# Substitutions in a minibinder against YtmI

The target is the putative N-acetyltransferase YtmI from Bacillales.

Target sequence: MGKLAFYQATEDNVSEIKELTLKAYASIRDLGIHFAAATADDALVKKNINENICFYMKDEDATVATASIRMPWSPHHGPYEIPHIWWVAVDPQYKRKGYASKILDFVEQDYLAHQLHCPSVSLGTAKEHPWLADMYIKRGYQPVGEADLGKGHQTVYLEKLLLGTEYKKR

Starting binder: SMADQIARFLSLGEGKKRSKKGKKYMIDVIINGGYDLEDLKAMEKVAEPFVKQGDKFAEELLKIIRKLIKEKEKQ

This is the structural model for those sequences.
Amino acid sequence: MGKLAFYQATEDNVSEIKELTLKAYASIRDLGIHFAAATADDALVKKNINENICFYMKDEDATVATASIRMPWSPHHGPYEIPHIWWVAVDPQYKRKGYASKILDFVEQDYLAHQLHCPSVSLGTAKEHPWLADMYIKRGYQPVGEADLGKGHQTVYLEKLLLGTEYKKR
Amino acid sequence: SMADQIARFLSLGEGKKRSKKGKKYMIDVIINGGYDLEDLKAMEKVAEPFVKQGDKFAEELLKIIRKLIKEKEKQ
């Protein structure tokens, strides 16, 4: 049923999103990843909420996942001048419940495709964690590039088509 | 909604925070998105105050949106 609910974050949600983000990224820090999101503070979360589109998902009363989108018209757009998903985090307490897939489905289909009519979306994932890229490929993403974003962080970029002739057939 | 995104973008004001390619992307999505009349009218309502303030991009958007509205109303 409709136990899952999706909300766009506002400044009232800064602490909630920060705590979820830090909890989700705690285990990743052991793997040497140093994303800005992995060291989030109030200012960084607030900046993301204000400049980008930040969604969070609730299962009943629990905030279990978040995902954000940097739009091509945002002050700091993504690398390919199309919508760019970033800041994806799931509460580790709720492993194997498919929450990552559910919030990504909402962002990709319900929001970007259906509400904004965007023809495609991009995202990046750590090169040293190839299972993340494999997961996105299984979701219909294709690798489109790589970048070195700083010390300890190499990124594989992927793109998924959402609209157009291929989307209409699906 | 796309109307909400237009409002956020126009609220940045004319200046360095509006990229040329971001504006082009927004126009392309509006033209090609197949929005229904309700959505187009919401976009029109959002853009009108910025046109009154002299915002040149809002003027461009409003012209496009109104053309699309007329096309939907003829069908």

All structures and outcomes here are computed, and none has been checked by experiment.

## Design 1: M2W, Q5R, M26L and Y35H

With these four substitutions, how would the binder fare against the incumbent, the best design so far?

Prediction: Likely far worse, so the starting binder stays. In that binder, M2, Q5 and M26 all lie against target W73, while Y35 hydrogen-bonds to the backbone of target L116. The variant cannot be placed reliably, and no single substitution can be blamed.

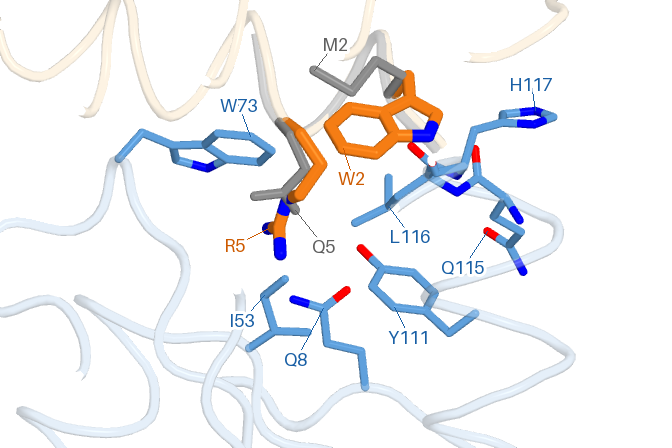
M2W and Q5R overlaid on the earlier pose near target I53, W73 and L116, with old side chains gray, new ones orange and target residues blue. In every panel, a dashed line is a polar contact in that particular model; the discussion ignores those that don't recur across predictions.

## Design 2: Q5E

Does binding survive Q5E intact?

Prediction: Yes, about unchanged, and the incumbent stays. In the first helix, glutamate keeps glutamine's packing on target I53, W73 and L116 and its hydrogen bond to Y111. An added bond to W73 brings no clear benefit.

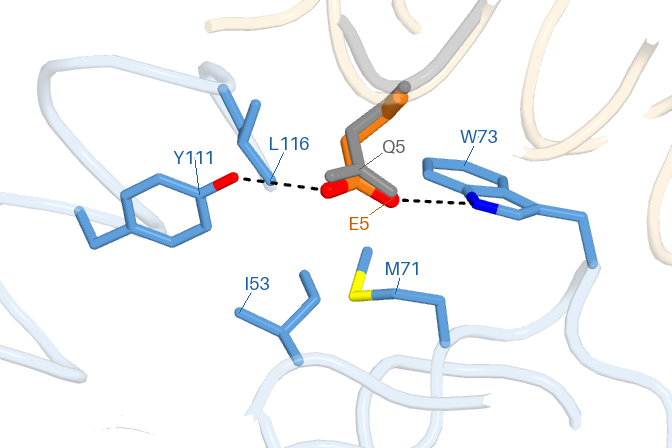
Q5E with target I53, W73, Y111 and L116.

## Design 3: M2E

Should M2E go into the affinity-maturation round?

Prediction: No; it seems to undermine binding severely. M2, in the first helix, rests on target W73 and L116. With glutamate there, no dependable pose emerges, perhaps because a charge is costly against these nonpolar side chains.

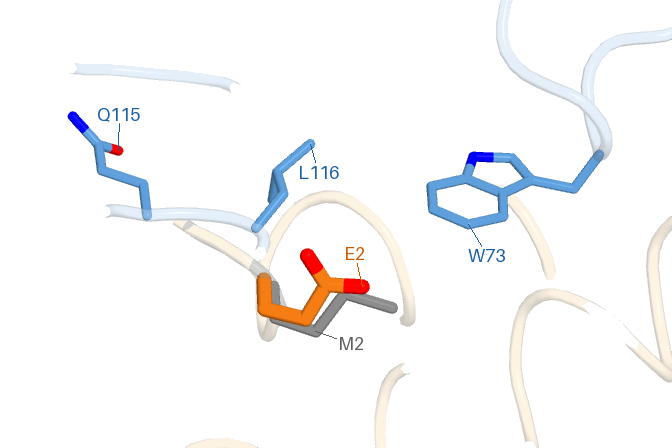
M2E overlaid on the earlier pose, with target W73, Q115 and L116.

## Design 4: G22E

Were the binder to carry G22E, how would it compare?

Prediction: Likely worse than the incumbent. G22, in the second helix, only grazes target P72 and W73. Glutamate presses against both and brings its negative charge near target E81. The pose shifts, and binder Q5 gains hydrogen bonds but loses its packing on target I53 and W73. Crowding and repulsion may both contribute.

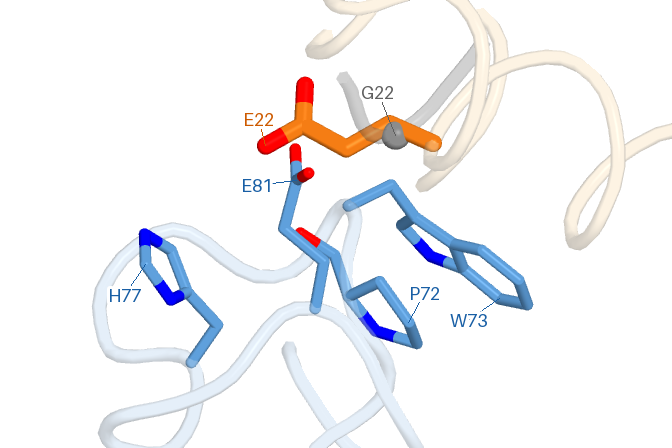
G22E with target P72, W73 and E81.

## Design 5: S1Y, F9V, M26I and G33Y

Does binding withstand these four substitutions?

Prediction: No, it weakens sharply, and the model finds no convincing placement. In the incumbent, S1 skims the target, F9 and M26 pack on target W73, and the backbone of loop residue G33 bonds to target H117. Shorter, branched side chains might cover W73 poorly, but the effects cannot be separated.

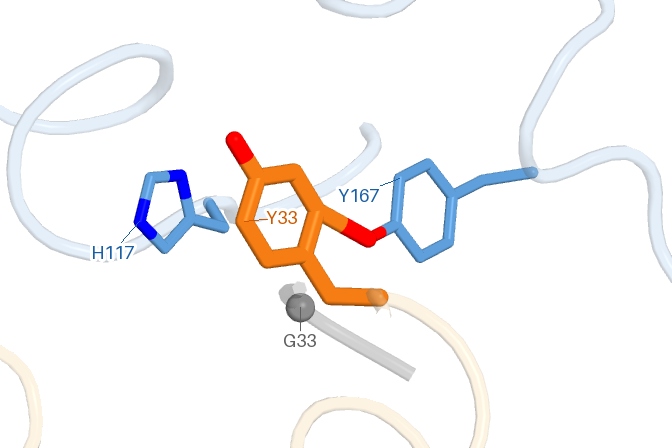
G33Y with target H117 and Y167.

## Design 6: S19V, G22T, Y25R and V29I

Should this set go forward?

Prediction: No; it seems to damage binding badly, leaving the pose uncertain. S19, G22 and V29 make only glancing contact in the incumbent, whereas Y25 in the second helix spans target P72, W73, I82 and P83. Losing that ring is a plausible cause, though it is not tested alone.

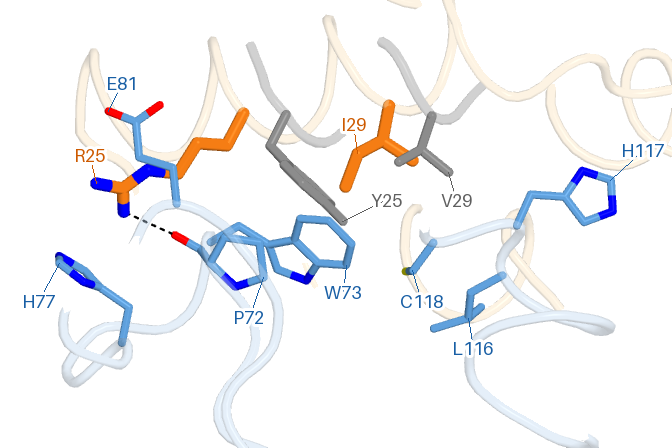
Y25R and V29I with target P72, W73, E81 and L116.

## Design 7: G34N

How would a binder carrying G34N fare?

Prediction: Likely better, and it becomes the incumbent. The loop glycine has no lasting target contact, while asparagine forms a backbone-to-backbone hydrogen bond with target Q115. Binder V29 settles onto target L116 as M2 and Q5 leave it. Asparagine may favor a loop shape that presents the backbone well.

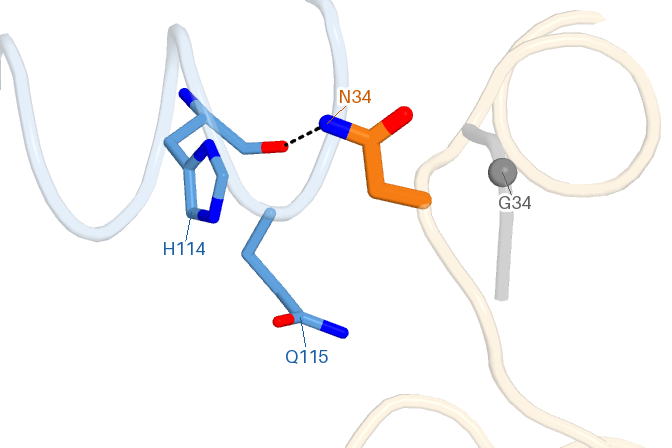
G34N with target H114 and Q115, the old binder overlaid on the new pose.

## Design 8: G22A

Does binding survive G22A intact?

Prediction: No, it weakens. The added methyl group meets target W73 and the pose shifts, taking binder Q5 off target I53 and binder V29 off target L116. Since alanine and glutamate both fare worse than glycine, this spot probably has little room for a side chain.

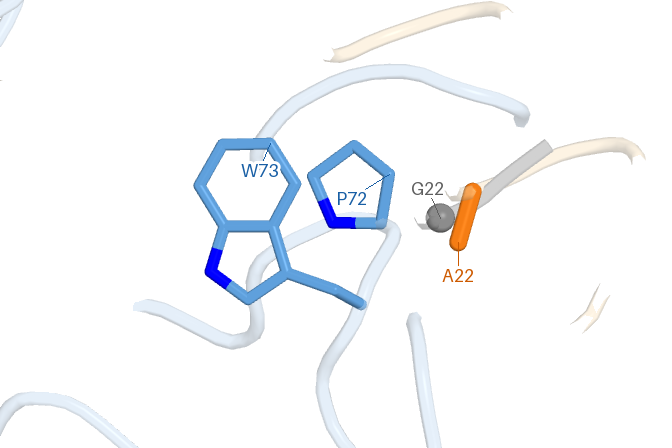
G22A with target P72 and W73.

## Design 9: Q5E

Should Q5E go forward now that the binder carries G34N?

Prediction: Yes; it seems to boost binding and gives a new incumbent. Glutamate retains the packing on target I53 and W73 and accepts hydrogen bonds from target Q8 and W73. Binder N32 and N34 also gain backbone bonds. Q5E makes little difference in the starting binder, so its value appears to depend on context.

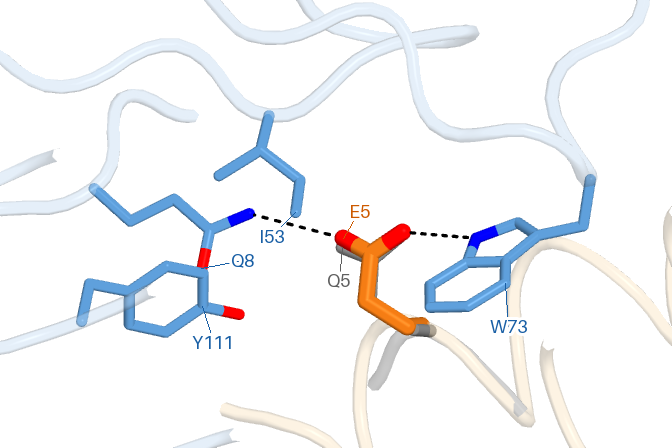
Q5E with target Q8, I53 and W73.

## Design 10: R8K

Were the binder to carry R8K, how would it rank?

Prediction: Likely on par with the incumbent, which stays. From the first helix, arginine bonds to the backbone of target N50, whereas lysine bonds to those of I49 and N52. Either positive side chain suits backbone carbonyls. Binder E5 loses contact with target W73, at no evident net cost.

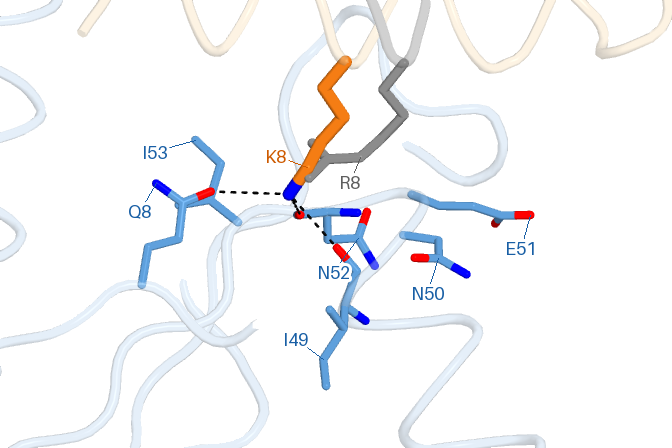
R8K with target I49, N50 and N52.

## Design 11: R8K, Y35F, V46K and Q53N

Does binding hold up under this combination?

Prediction: Yes, and it improves, so all four enter the incumbent. Binder K8 again reaches the backbones of target I49 and N52. In the loop, Y35 packs on target L116, while F35, lacking the hydroxyl, also lies against Q115. Binder positions 46 and 53, in the third helix, make no persistent target contact before or after. R8K alone is neutral, so the gain probably involves the others, but none is isolated.

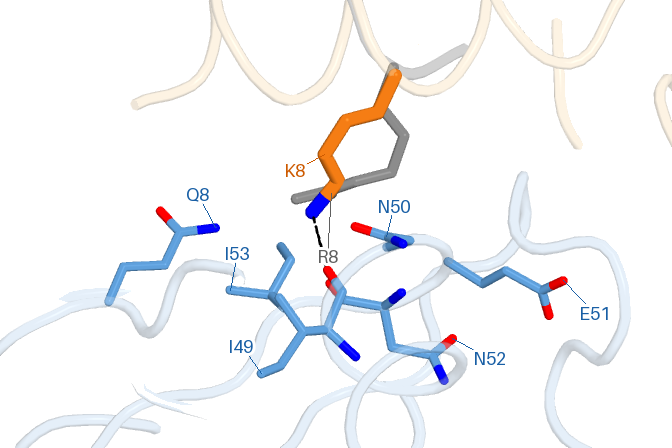
R8K with target I49, N50 and N52.

## Design 12: M2I

Does M2I belong in the next round?

Prediction: No; it seems to undermine binding. Methionine packs on target W73, whereas isoleucine meets L116 instead. Binder V29 also leaves W73, and binder N34 loses its bond to target H114. Nonpolar character alone appears insufficient, and methionine's flexible reach may matter.

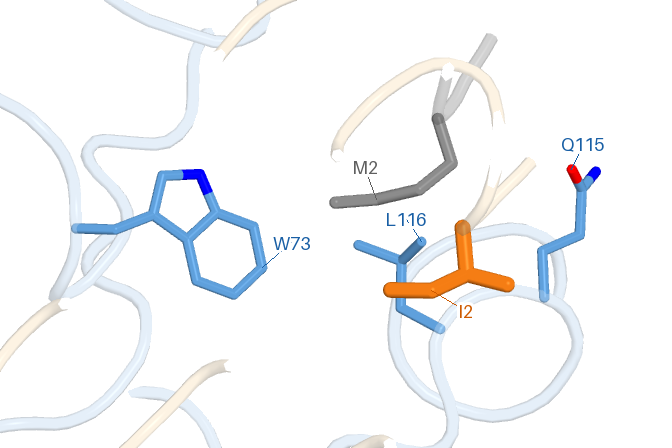
M2I with target W73 and L116.

## Design 13: D39N

How would the binder fare with D39N?

Prediction: Likely level with the incumbent, which stays. D39, in the third helix, just brushes target Q115, and asparagine makes no stable contact. Some contacts rearrange elsewhere, but this peripheral charge seems dispensable.

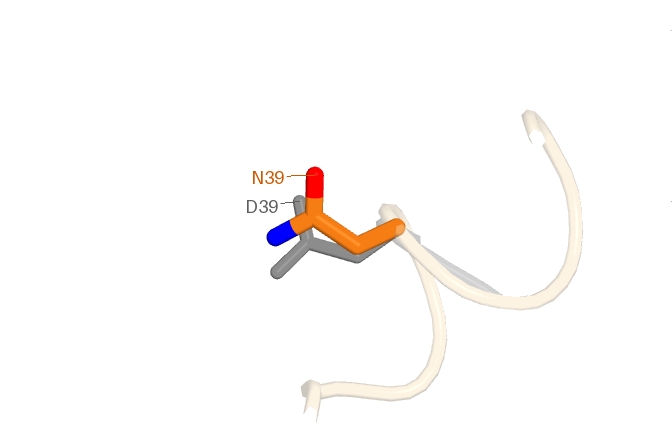
D39N, the old binder overlaid on the new pose, with no target residue near enough to draw.

## Design 14: L12K

Does binding survive L12K intact?

Prediction: Yes, about unchanged, and the incumbent keeps L12. In the first helix, leucine rests on target P75, while lysine hydrogen-bonds to the backbone of target N50. The polar contact may offset the lost packing.

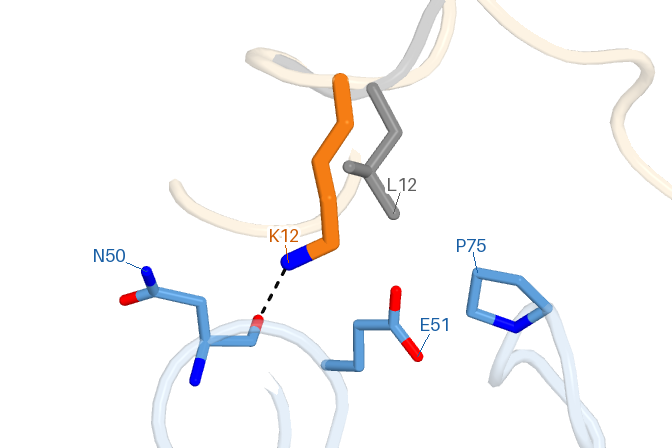
L12K with target N50 and P75.

## Design 15: V29M

Should V29M go into the affinity-maturation round?

Prediction: No; it seems to weaken binding. In the second helix, valine fits against target W73 and L116, and methionine extends to C118 as well. However, binder Y25 loses C118 and binder N32 loses its bond to target H117. The longer side chain may displace useful neighbors.

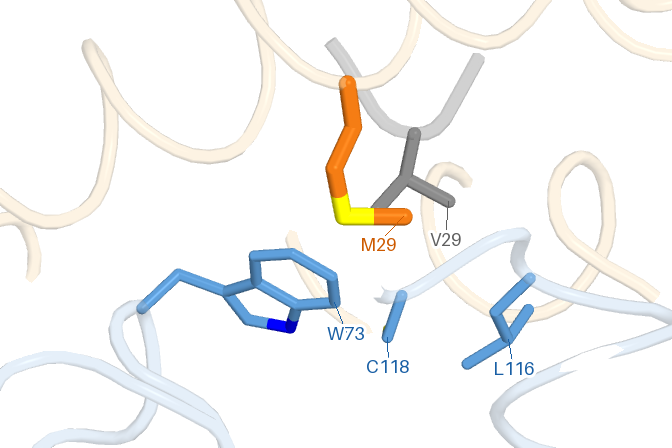
V29M with target W73, L116 and C118.

## Design 16: E5M, V29L, F35Y and N53Q

Were the binder to carry these four, how would it compare?

Prediction: Likely far worse than the incumbent. Binder M5 gives up glutamate's bond to target Q8 for broad packing on I53, M71, W73, Y111 and L116. Binder L29 trades target L116 for C118, and binder Y35 bonds to the L116 backbone and moves against H117. Binder position 53 stays out of contact, while binder M2 leaves target W73. These mixed changes do not clearly explain so large a drop.

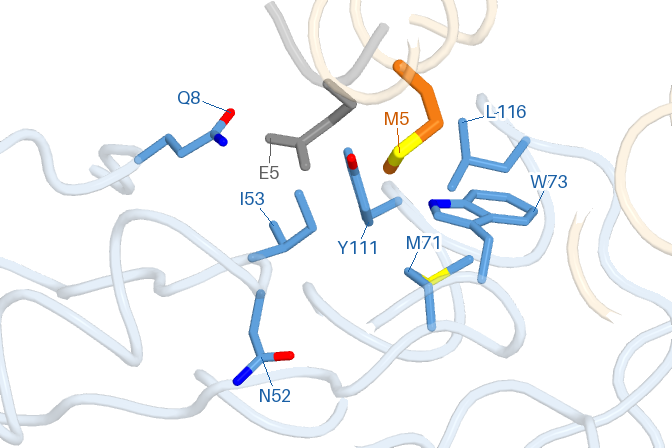
E5M with target Q8, I53, M71, W73, Y111 and L116.

## Design 17: N32I

Does binding survive N32I intact?

Prediction: No, it weakens. The backbone of N32, at the end of the second helix, bonds to target H117. Isoleucine holds no target contact, and binder V29 slips off target W73. Branching near the backbone may alter the local geometry that bond needs.

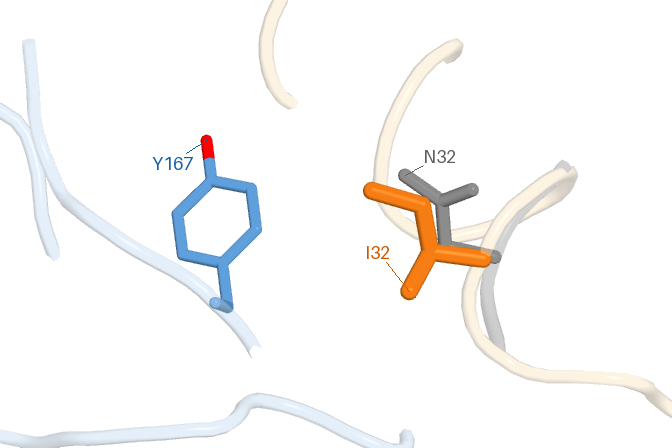
N32I with target Y167, the old binder overlaid on the new pose.

## Design 18: F9M

Should F9M go forward?

Prediction: Optional; binding seems unaffected, and the incumbent keeps F9. Both side chains pack on target W73 from the first helix, suggesting that a sizeable nonpolar group suffices without an aromatic ring.

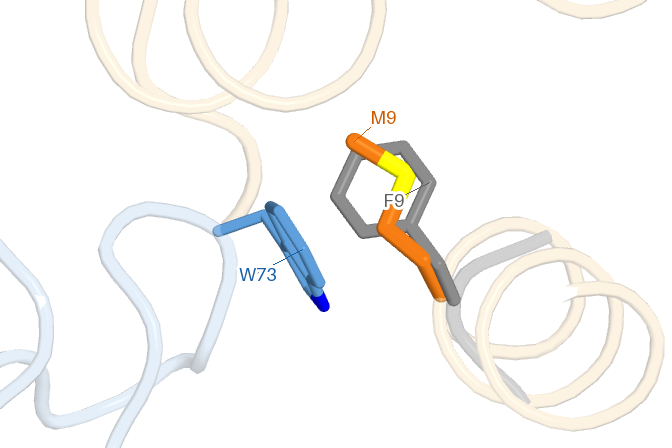
F9M with target W73.

## What the predictions favor against YtmI

The best overall is design 11, carrying Q5E, R8K, G34N, Y35F, V46K and Q53N. It is predicted to bind far better than the starting binder, with a confidently modelled interface.

Final binder: SMADEIAKFLSLGEGKKRSKKGKKYMIDVIINGNFDLEDLKAMEKKAEPFVKNGDKFAEELLKIIRKLIKEKEKQ

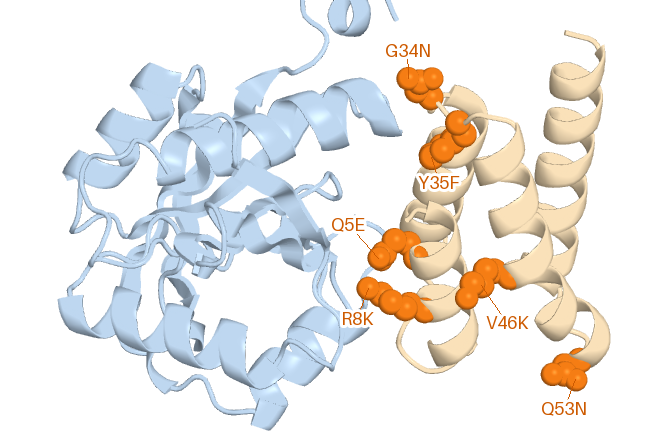
The final complex, with the target pale blue, the binder pale orange and side chains that differ from the start as orange spheres.

The predictions favor a nonpolar cradle around target W73, built from binder M2, F9, Y25, M26 and V29. Position 2 prefers methionine, position 9 accepts phenylalanine or methionine, and position 29 does better with compact valine than methionine. Binder G22 appears to preserve the close fit.

Polar contacts flank this core. Binder E5 bonds to target Q8, lysine or arginine at binder position 8 meets the backbone around target N50, and binder K21 forms a salt bridge with target E81. Binder N32 and N34 hydrogen-bond to the target's H114 to H117 stretch, with binder F35 packed alongside. Binder positions 12 and 39 tolerate the substitutions tried.

The predictions argue against glutamate or isoleucine at position 2, added bulk at 22 or 29, and isoleucine at 32. Extra packing seems unhelpful here when it displaces existing contacts.